Mutations in a nanobody directed at a phage glutamine amidotransferase

The site posed a problem of mixed chemistry: a binder had to cover helices and loops rich in acidic and amide side chains, finding polar partners for them without crowding negative charges together. The target was a glutamine amidotransferase, or possibly one domain of it, from an unclassified member of the Caudoviricetes. All structures and binding outcomes described here were computed, and none was measured.

Target sequence: MDMDKLPQIMKVMVVGSGMNLDYHRMLNDMGHTTVACRYVEQIRPILYKGDIDVVLFVGGADVNPELYGHTLHPTSGISKAEDELYQQAFCQAQEFDEIKFVGICRGSQFLCAASGGVLVQHCDNHAVFNGHSVETKWGHEFDVTSTHHQMQDPREVEHELIAWTKRTTFKDYHIDGETVTIETQADPDELDIEVVWYPHTKSLAFQPHPEFAGAGETLALFKRCWNEYM

Starting nanobody (VHH) sequence: QVQLQESGGGLVQAGGSLRLSCAASGSVRIILAAGWYRQAPGKQRELVAHSTPGYPPIYADSVKGRFTISRDNAKNTVYLQMNSLKPEDTAVYYCNALVKLEDEFRPVYWGQGTQVTVSS

Predicted complex (target, then binder):
Amino acid sequence: MDMDKLPQIMKVMVVGSGMNLDYHRMLNDMGHTTVACRYVEQIRPILYKGDIDVVLFVGGADVNPELYGHTLHPTSGISKAEDELYQQAFCQAQEFDEIKFVGICRGSQFLCAASGGVLVQHCDNHAVFNGHSVETKWGHEFDVTSTHHQMQDPREVEHELIAWTKRTTFKDYHIDGETVTIETQADPDELDIEVVWYPHTKSLAFQPHPEFAGAGETLALFKRCWNEYM
Amino acid sequence: QVQLQESGGGLVQAGGSLRLSCAASGSVRIILAAGWYRQAPGKQRELVAHSTPGYPPIYADSVKGRFTISRDNAKNTVYLQMNSLKPEDTAVYYCNALVKLEDEFRPVYWGQGTQVTVSS
Repeated sequence: MDMDKLPQIMKVMVVGSGMNLDYHRMLNDMGHTTVACRYVEQIRPILYKGDIDVVLFVGGADVNPELYGHTLHPTSGISKAEDELYQQAFCQAQEFDEIKFVGICRGSQFLCAASGGVLVQHCDNHAVFNGHSVETKWGHEFDVTSTHHQMQDPREVEHELIAWTKRTTFKDYHIDGETVTIETQADPDELDIEVVWYPHTKSLAFQPHPEFAGAGETLALFKRCWNEYM
Repeated sequence: QVQLQESGGGLVQAGGSLRLSCAASGSVRIILAAGWYRQAPGKQRELVAHSTPGYPPIYADSVKGRFTISRDNAKNTVYLQMNSLKPEDTAVYYCNALVKLEDEFRPVYWGQGTQVTVSS
């Protein structure tokens, strides 16, 4: 047990081209300070002058599959500008050994890819996005928000699995430009992966939306992950 | 055991050129993404260049137009061509890479560094 991991006030660079203040409000309510990074030109000044502890990637369009070596699926909605912003921020933040990363929704999918994982795309025509229950490595269940077209597949990279759901409503997935039926949890159990820690990149990939109004248990889970990994 | 080995560093006069290489050894099937960083003594480590398929290369402002990152997939090697070198380019240059191994595992490695010294 790490008794020295008391909550600290951290400075968070929030990366995303959109104007979504919910991330900032969530982090400020958690006691942290934030600075918005919406353009590539802001990255270096913020990192060098901002005393940044955490870089947080917000939600957005689907991650370009070429980032993890797969073929772009025709139904994917990607933004190369958003991918470039995230990549620039991630790569420049690697200048600092102490900086840790958090990604929410699309940001978690980006961190999965940047850490060496791959993404599995859900079939858009069959997606029904509701809140659902996840199990955690601590043995608790949380009812979390969920809206996404892509799911993390960390099986080929060093990772710690933090939260998952036992079943998905989807059997058909898009992998490398093909629709296939796959087992999303080759080990074991038909799990859909929701929260992952990637230790080699110091990245917390959090698929649910803790920043939504009324997030409830999603925010509780996020806070627990933050206190343990950040 | 996989390693990234940098080479091509050395002493060069200002205005000169060097080409750095970062070769992935061992069971590497392909390099998925790679970058170059540099660190002078007592200075913060700095991103120099980064290459990811599907996107334009990233360059630090201080090296744009002078340095070019490239890859030779057949050799599992990443290069940094450095032209019009300046004394402020003096540093240890490190590569990092996300690779795919023959067993499909996808680790990130850092090289041990190669010294570049640019004399005035």

Residues are numbered sequentially along each chain, not by an antibody scheme. At the start, the binder's framework and CDR2 lay along the target helix carrying Gln87, Cys91 and Glu95, while CDR3 reached the target loops around Gly116 and Glu156. Each trial mutated the best binder so far, called the template, and was compared with it.

Trial 1. When L98P/F105M was made in CDR3, predicted binding fell sharply. Binder Leu98 had rested against target Gly116, which proline only grazed. Binder Phe105 had covered target Glu156, Val157 and Glu158, whereas methionine lost Glu158. Thinner packing or proline's constraint on the backbone may have been responsible, but the mutations were not tested separately.

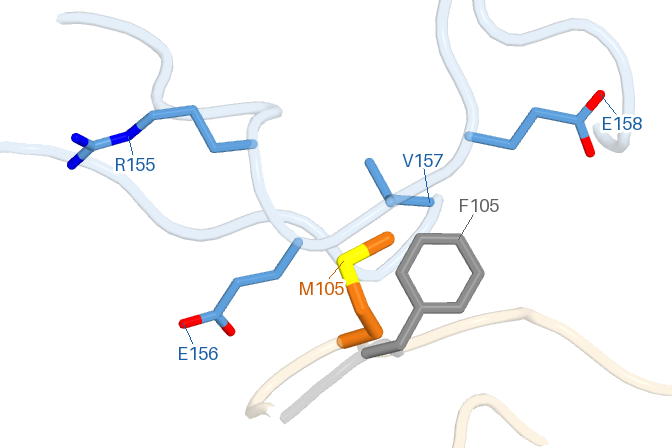
F105M beside target Glu156, Val157 and Glu158, with the old side chain gray, the new one orange and target residues blue. Each close-up shows one of several predicted models, with close polar atoms joined by dashes; the text follows the consensus of the predictions, so the two can differ.

Trial 2. Following H50S/R106H, the binder was predicted to bind far more weakly, and it could not be placed reliably on the target. In the template, His50 of CDR2 lay against target Cys91. Arg106 of CDR3 formed a salt bridge with target Glu156 and a hydrogen bond to the backbone of target Tyr68. A shorter, mostly neutral histidine would struggle to replace these, although the serine may also have contributed.

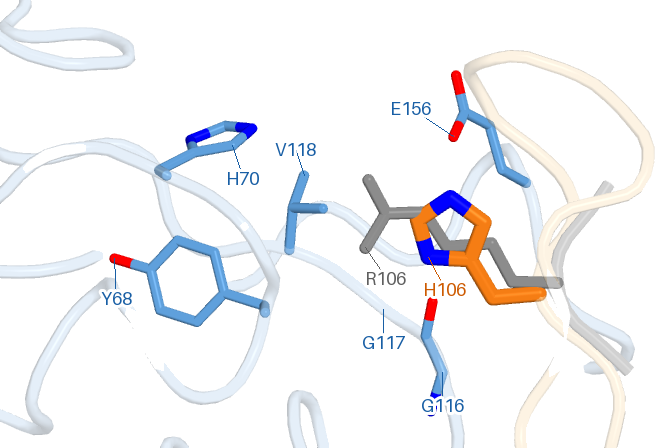
R106H, laid onto the template's pose, near target Tyr68, Gly116 and Glu156.

Trial 3. It appeared that E104D left predicted affinity about where it was. Binder Glu104, in CDR3, sat near the like charge of target Glu156, and so did aspartate. Shortening the side chain presumably left any repulsion in place, and the template was retained.

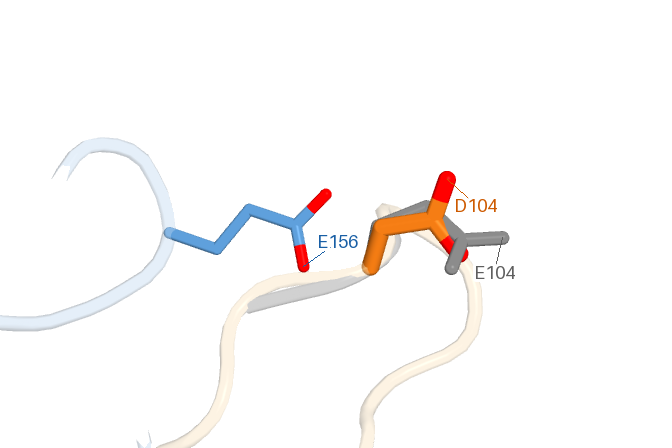
E104D beside target Glu156.

Trial 4. Swapping in Y55W/F105I gave a weaker predicted binder. In CDR2, Tyr55 had lain against target Leu67 and Asp83 and hydrogen-bonded to the latter. Tryptophan kept the packing and reached target Gln87, but lost the hydrogen bond. Isoleucine at binder position 105 only brushed target Glu156, giving up the ring's broad coverage, which was a plausible but unisolated cause.

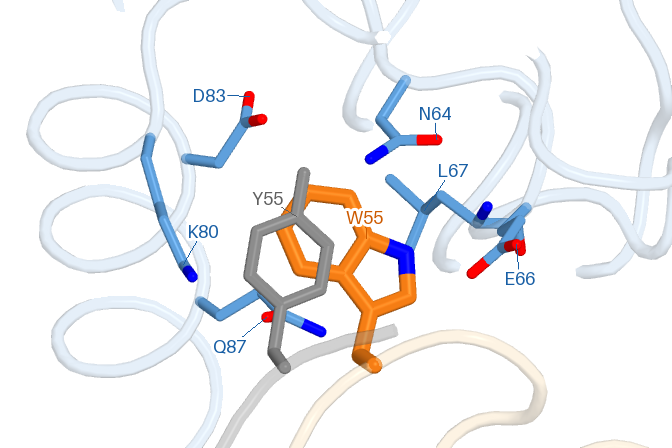
Y55W among target Leu67, Asp83 and Gln87.

Trial 5. When G54D was made, predicted binding dropped steeply and no dependable docking emerged. Binder Gly54, in CDR2, had been in marginal contact with target Glu66 and Lys80. Aspartate may have been repelled by Glu66, or the turn may have needed glycine's small size and backbone freedom.

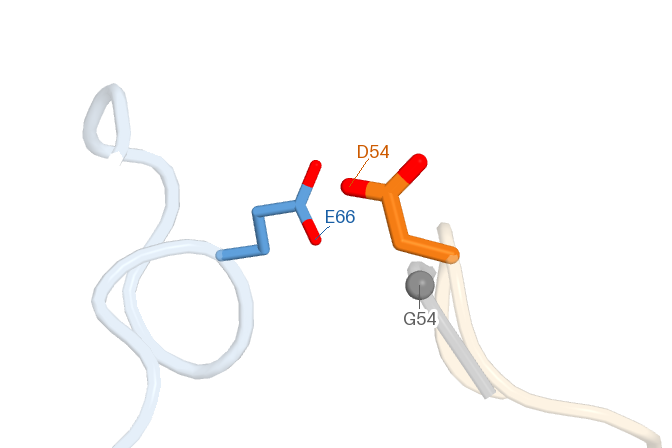
G54D, laid onto the template's pose, near target Glu66.

Trial 6. Following Y55I/E104N, the binder was predicted to bind more strongly. Binder Ile55 lacked tyrosine's hydrogen bond to target Asp83 but fitted against target Leu67, Asp83, Glu84 and Gln87. Binder Asn104 made little contact with target Glu156 and removed the like-charge pairing that aspartate had preserved. Binder Pro53 also came to rest on target Glu66. Better packing, relief of repulsion or both could explain the gain, and this variant became the template.

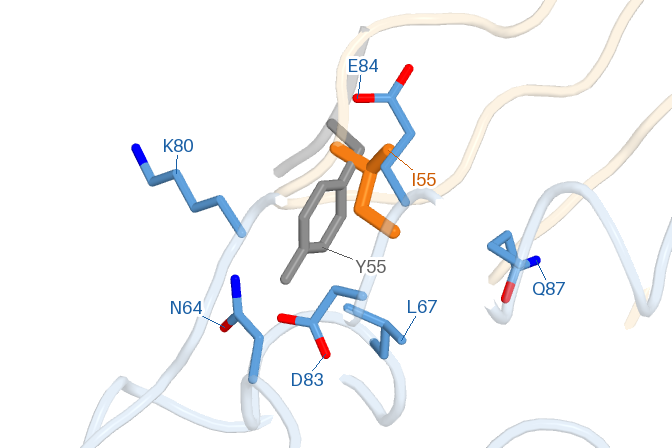
Y55I among target Leu67, Asp83, Glu84 and Gln87.

Trial 7. It appeared that L32Y/F105P lowered predicted affinity. In CDR1, Leu32 had made no consistent contact, while tyrosine reached target Tyr68 and Gly69. Binder Pro105 exchanged the ring's packing for a main-chain hydrogen bond with target Glu158. The neighboring Arg106 also lost its contacts with target Tyr68 and Gly116, suggesting that the new interactions did not compensate for a disturbed CDR3.

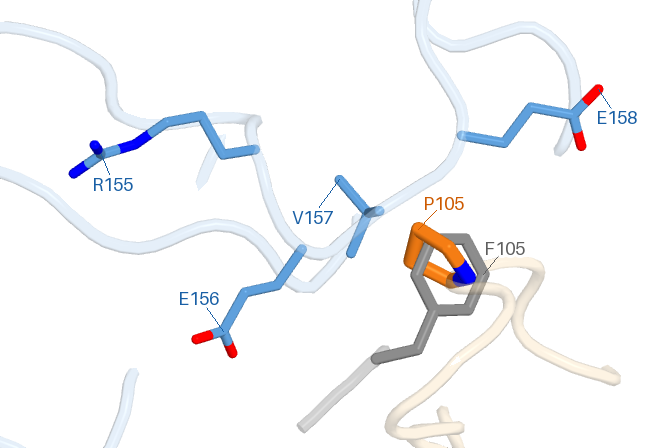
F105P beside target Glu156, Val157 and Glu158.

Trial 8. Swapping in R106K left a weaker predicted binder. Lysine preserved the salt bridge and main-chain hydrogen bond with target Glu156, as well as the packing on target Gly116. It lacked the hydrogen bond to the backbone of target Tyr68. Positive charge alone therefore seemed insufficient, probably because arginine's longer, branched guanidinium could engage both partners at once.

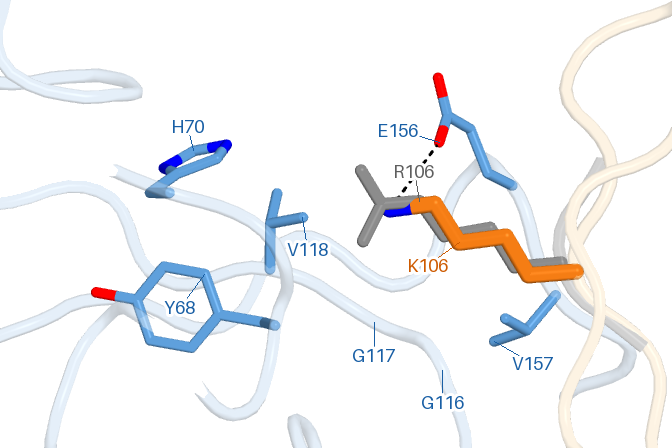
R106K among target Tyr68, Gly116 and Glu156.

Trial 9. When F105Y was made, predicted binding stayed essentially level. Tyrosine covered target Glu156, Val157 and Glu158 as phenylalanine had, and added a hydrogen bond to the Glu158 backbone. The shared ring appeared to matter more than the extra bond, and the template kept Phe105.

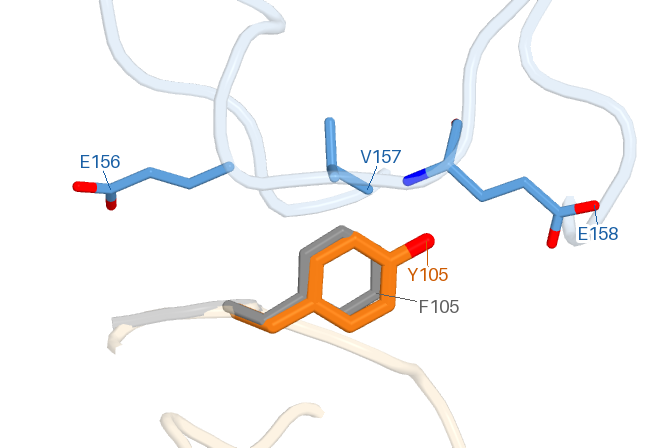
F105Y against target Glu156, Val157 and Glu158.

Trial 10. Following T52R/F105K, the binder was predicted to bind more weakly. In CDR2, Thr52 had touched target Leu67 and hydrogen-bonded to target Gln87. Arginine bonded instead to the backbones of target Leu67 and Ala113, while binder His50 took over at Gln87. Binder Lys105 scarcely reached target Glu156 and formed no salt bridge despite its acidic surroundings. The loss of the ring was again a candidate cause, though not separable from T52R.

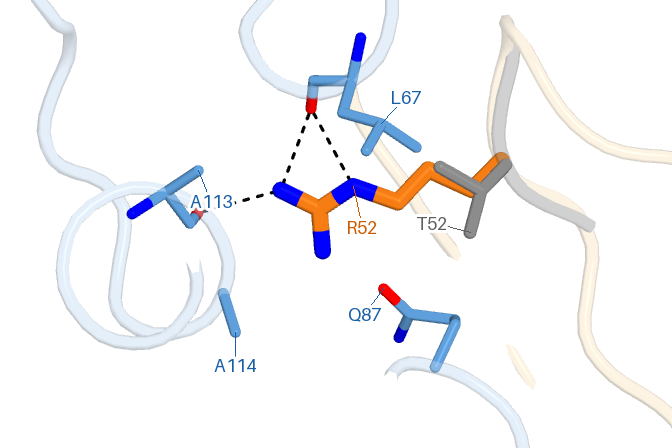
T52R near target Leu67, Gln87 and Ala113.

Trial 11. It appeared that P53K, in CDR2, reduced predicted affinity. Lysine lay against target Glu66 as proline had, without forming a salt bridge. The hydrogen bond to target Gln87 passed from binder Thr52 to His50, and binder Phe105 lost contact with target Glu158. The long side chain may have shifted the binder's seating without any electrostatic return.

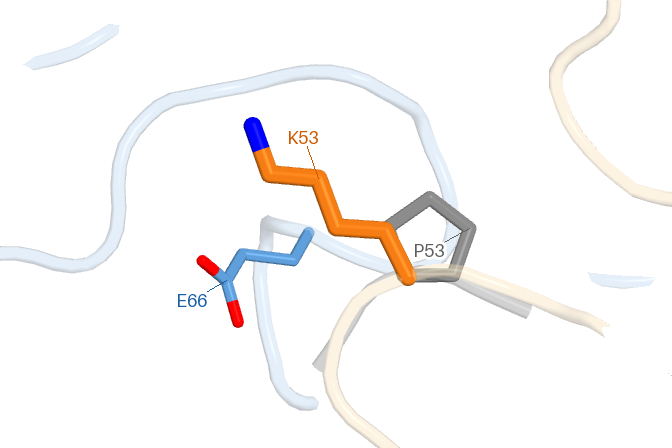
P53K beside target Glu66.

Trial 12. Swapping in L32V/I58Q produced a much weaker predicted binder with no trustworthy bound arrangement. Binder Leu32 had no lasting target contact, whereas Ile58, in CDR2, rested on target Gln87 and Gln88. A flexible, polar glutamine may have covered that helix poorly, but an effect of valine on CDR1 could not be excluded.

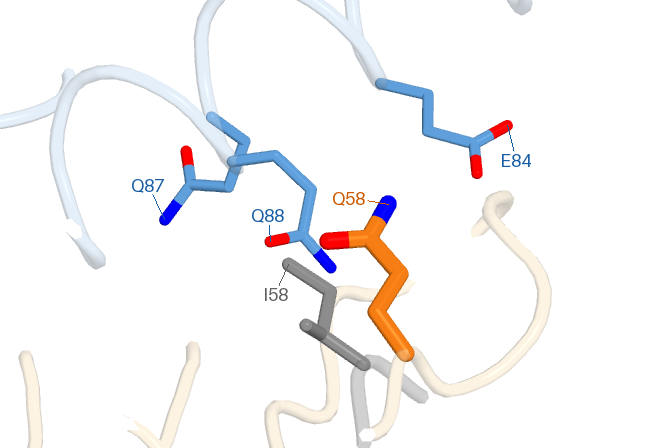
I58Q near target Glu84, Gln87 and Gln88.

Trial 13. When V108I was made in CDR3, predicted binding rose. Both valine and isoleucine lay against target His200, so the contacts alone did not explain the gain. The extra carbon may have filled the space beside the histidine more snugly. This variant became the template.

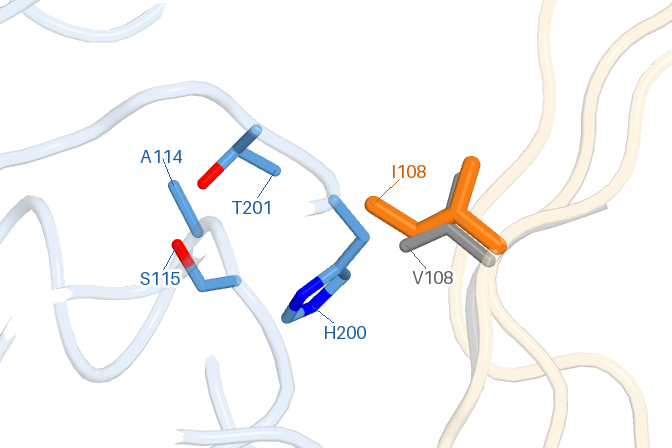
V108I beside target Ser115, His200 and Thr201.

Trial 14. Following P53L/I55F, the binder was predicted to bind far more weakly. Binder Leu53 only skimmed target Glu66 and Leu67. Binder Phe55 kept target Asp83 and touched Asn64 and Leu67, but gave up Gln87, against which binder Thr52 also stopped packing. Together, the bulkier residues seemed to loosen CDR2's fit against the helix.

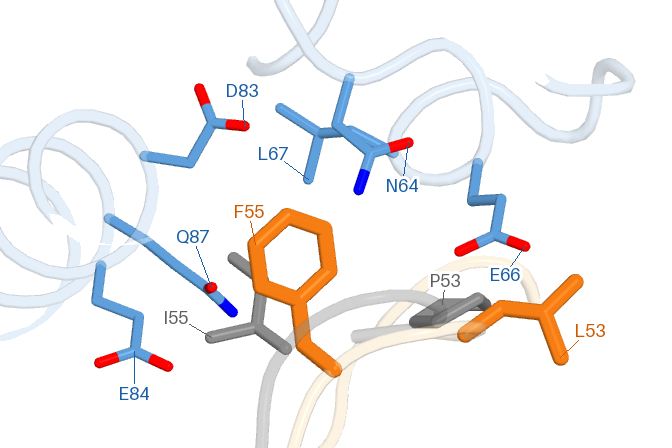
I55F and P53L near target Glu66, Leu67, Asp83 and Gln87.

Trial 15. It appeared that P53N left predicted affinity roughly unchanged, and the template stood. Asparagine maintained the contact with target Glu66. Binder Thr52 lost target Leu67 and ceded its hydrogen bond with target Gln87 to binder His50. That exchange had also accompanied P53K, so it was unlikely by itself to explain the loss with lysine.

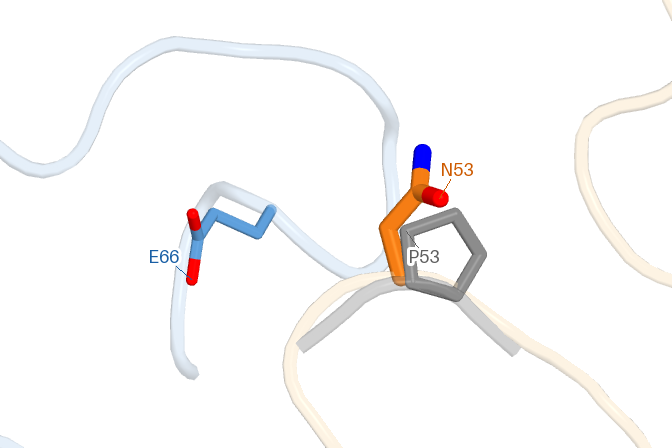
P53N beside target Glu66.

Trial 16. Swapping in P53L/R106G left a far weaker predicted binder whose position on the target was uncertain. Glycine removed the binder side chain that had linked target Tyr68 and Glu156, while leucine replaced the proline resting on target Glu66. Losing arginine was a likely contributor, given the R106K result, but P53L had also been part of an earlier steep decline.

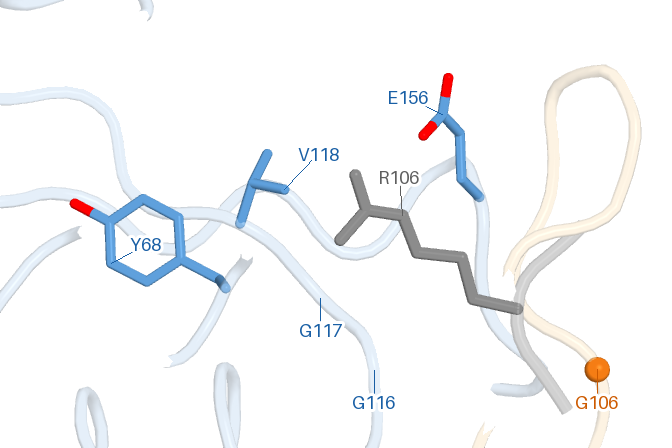
R106G, laid onto the template's pose, near target Tyr68, Gly116 and Glu156.

The best design was the template from trial 13, carrying Y55I/E104N/V108I. It was predicted to bind more strongly than the starting nanobody, with a confidently modelled interface.

Final sequence: QVQLQESGGGLVQAGGSLRLSCAASGSVRIILAAGWYRQAPGKQRELVAHSTPGIPPIYADSVKGRFTISRDNAKNTVYLQMNSLKPEDTAVYYCNALVKLEDNFRPIYWGQGTQVTVSS

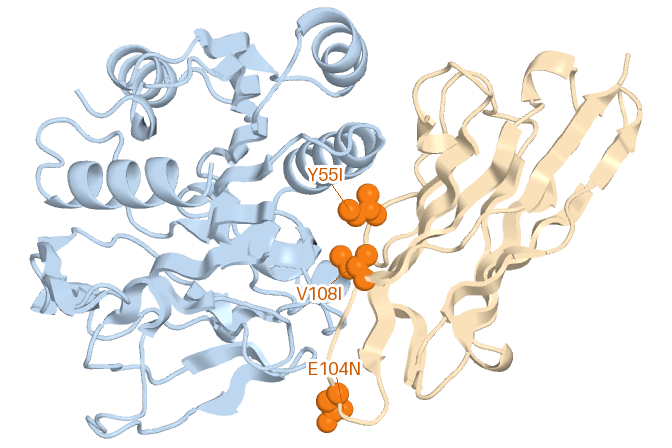
The final complex, with the target pale blue, the binder pale orange and the side chains changed by Y55I/E104N/V108I shown as orange spheres.

In that model, binder framework residues Tyr37, Gln44, Arg45 and Leu47 gripped the target from Cys91 to Asp97, and binder Glu46 formed a salt bridge with target Arg44. These positions were never varied, so their preferences remained untested.

In CDR3, the predictions favored arginine at 106 to span target Tyr68 and Glu156, and isoleucine at 108 against target His200. Phenylalanine or tyrosine suited 105, over target Glu156 to Glu158, although nonaromatic replacements were tried only alongside other mutations. In CDR2, they favored glycine at 54 and a compact proline or asparagine at 53. Isoleucine at 55, near target Asp83 and Gln87, was favored jointly with neutral asparagine at 104. Binder His50, Thr52, Ile58 and Leu98 also carried contacts, and the paired mutations that replaced them all lowered predicted binding.

The predictions argued against aspartate at binder position 54, lysine at 53 or 106, and the leucine and phenylalanine pair at 53 and 55. Overall, they favored close packing and a precisely placed arginine over simply adding positive charge to meet an acidic surface.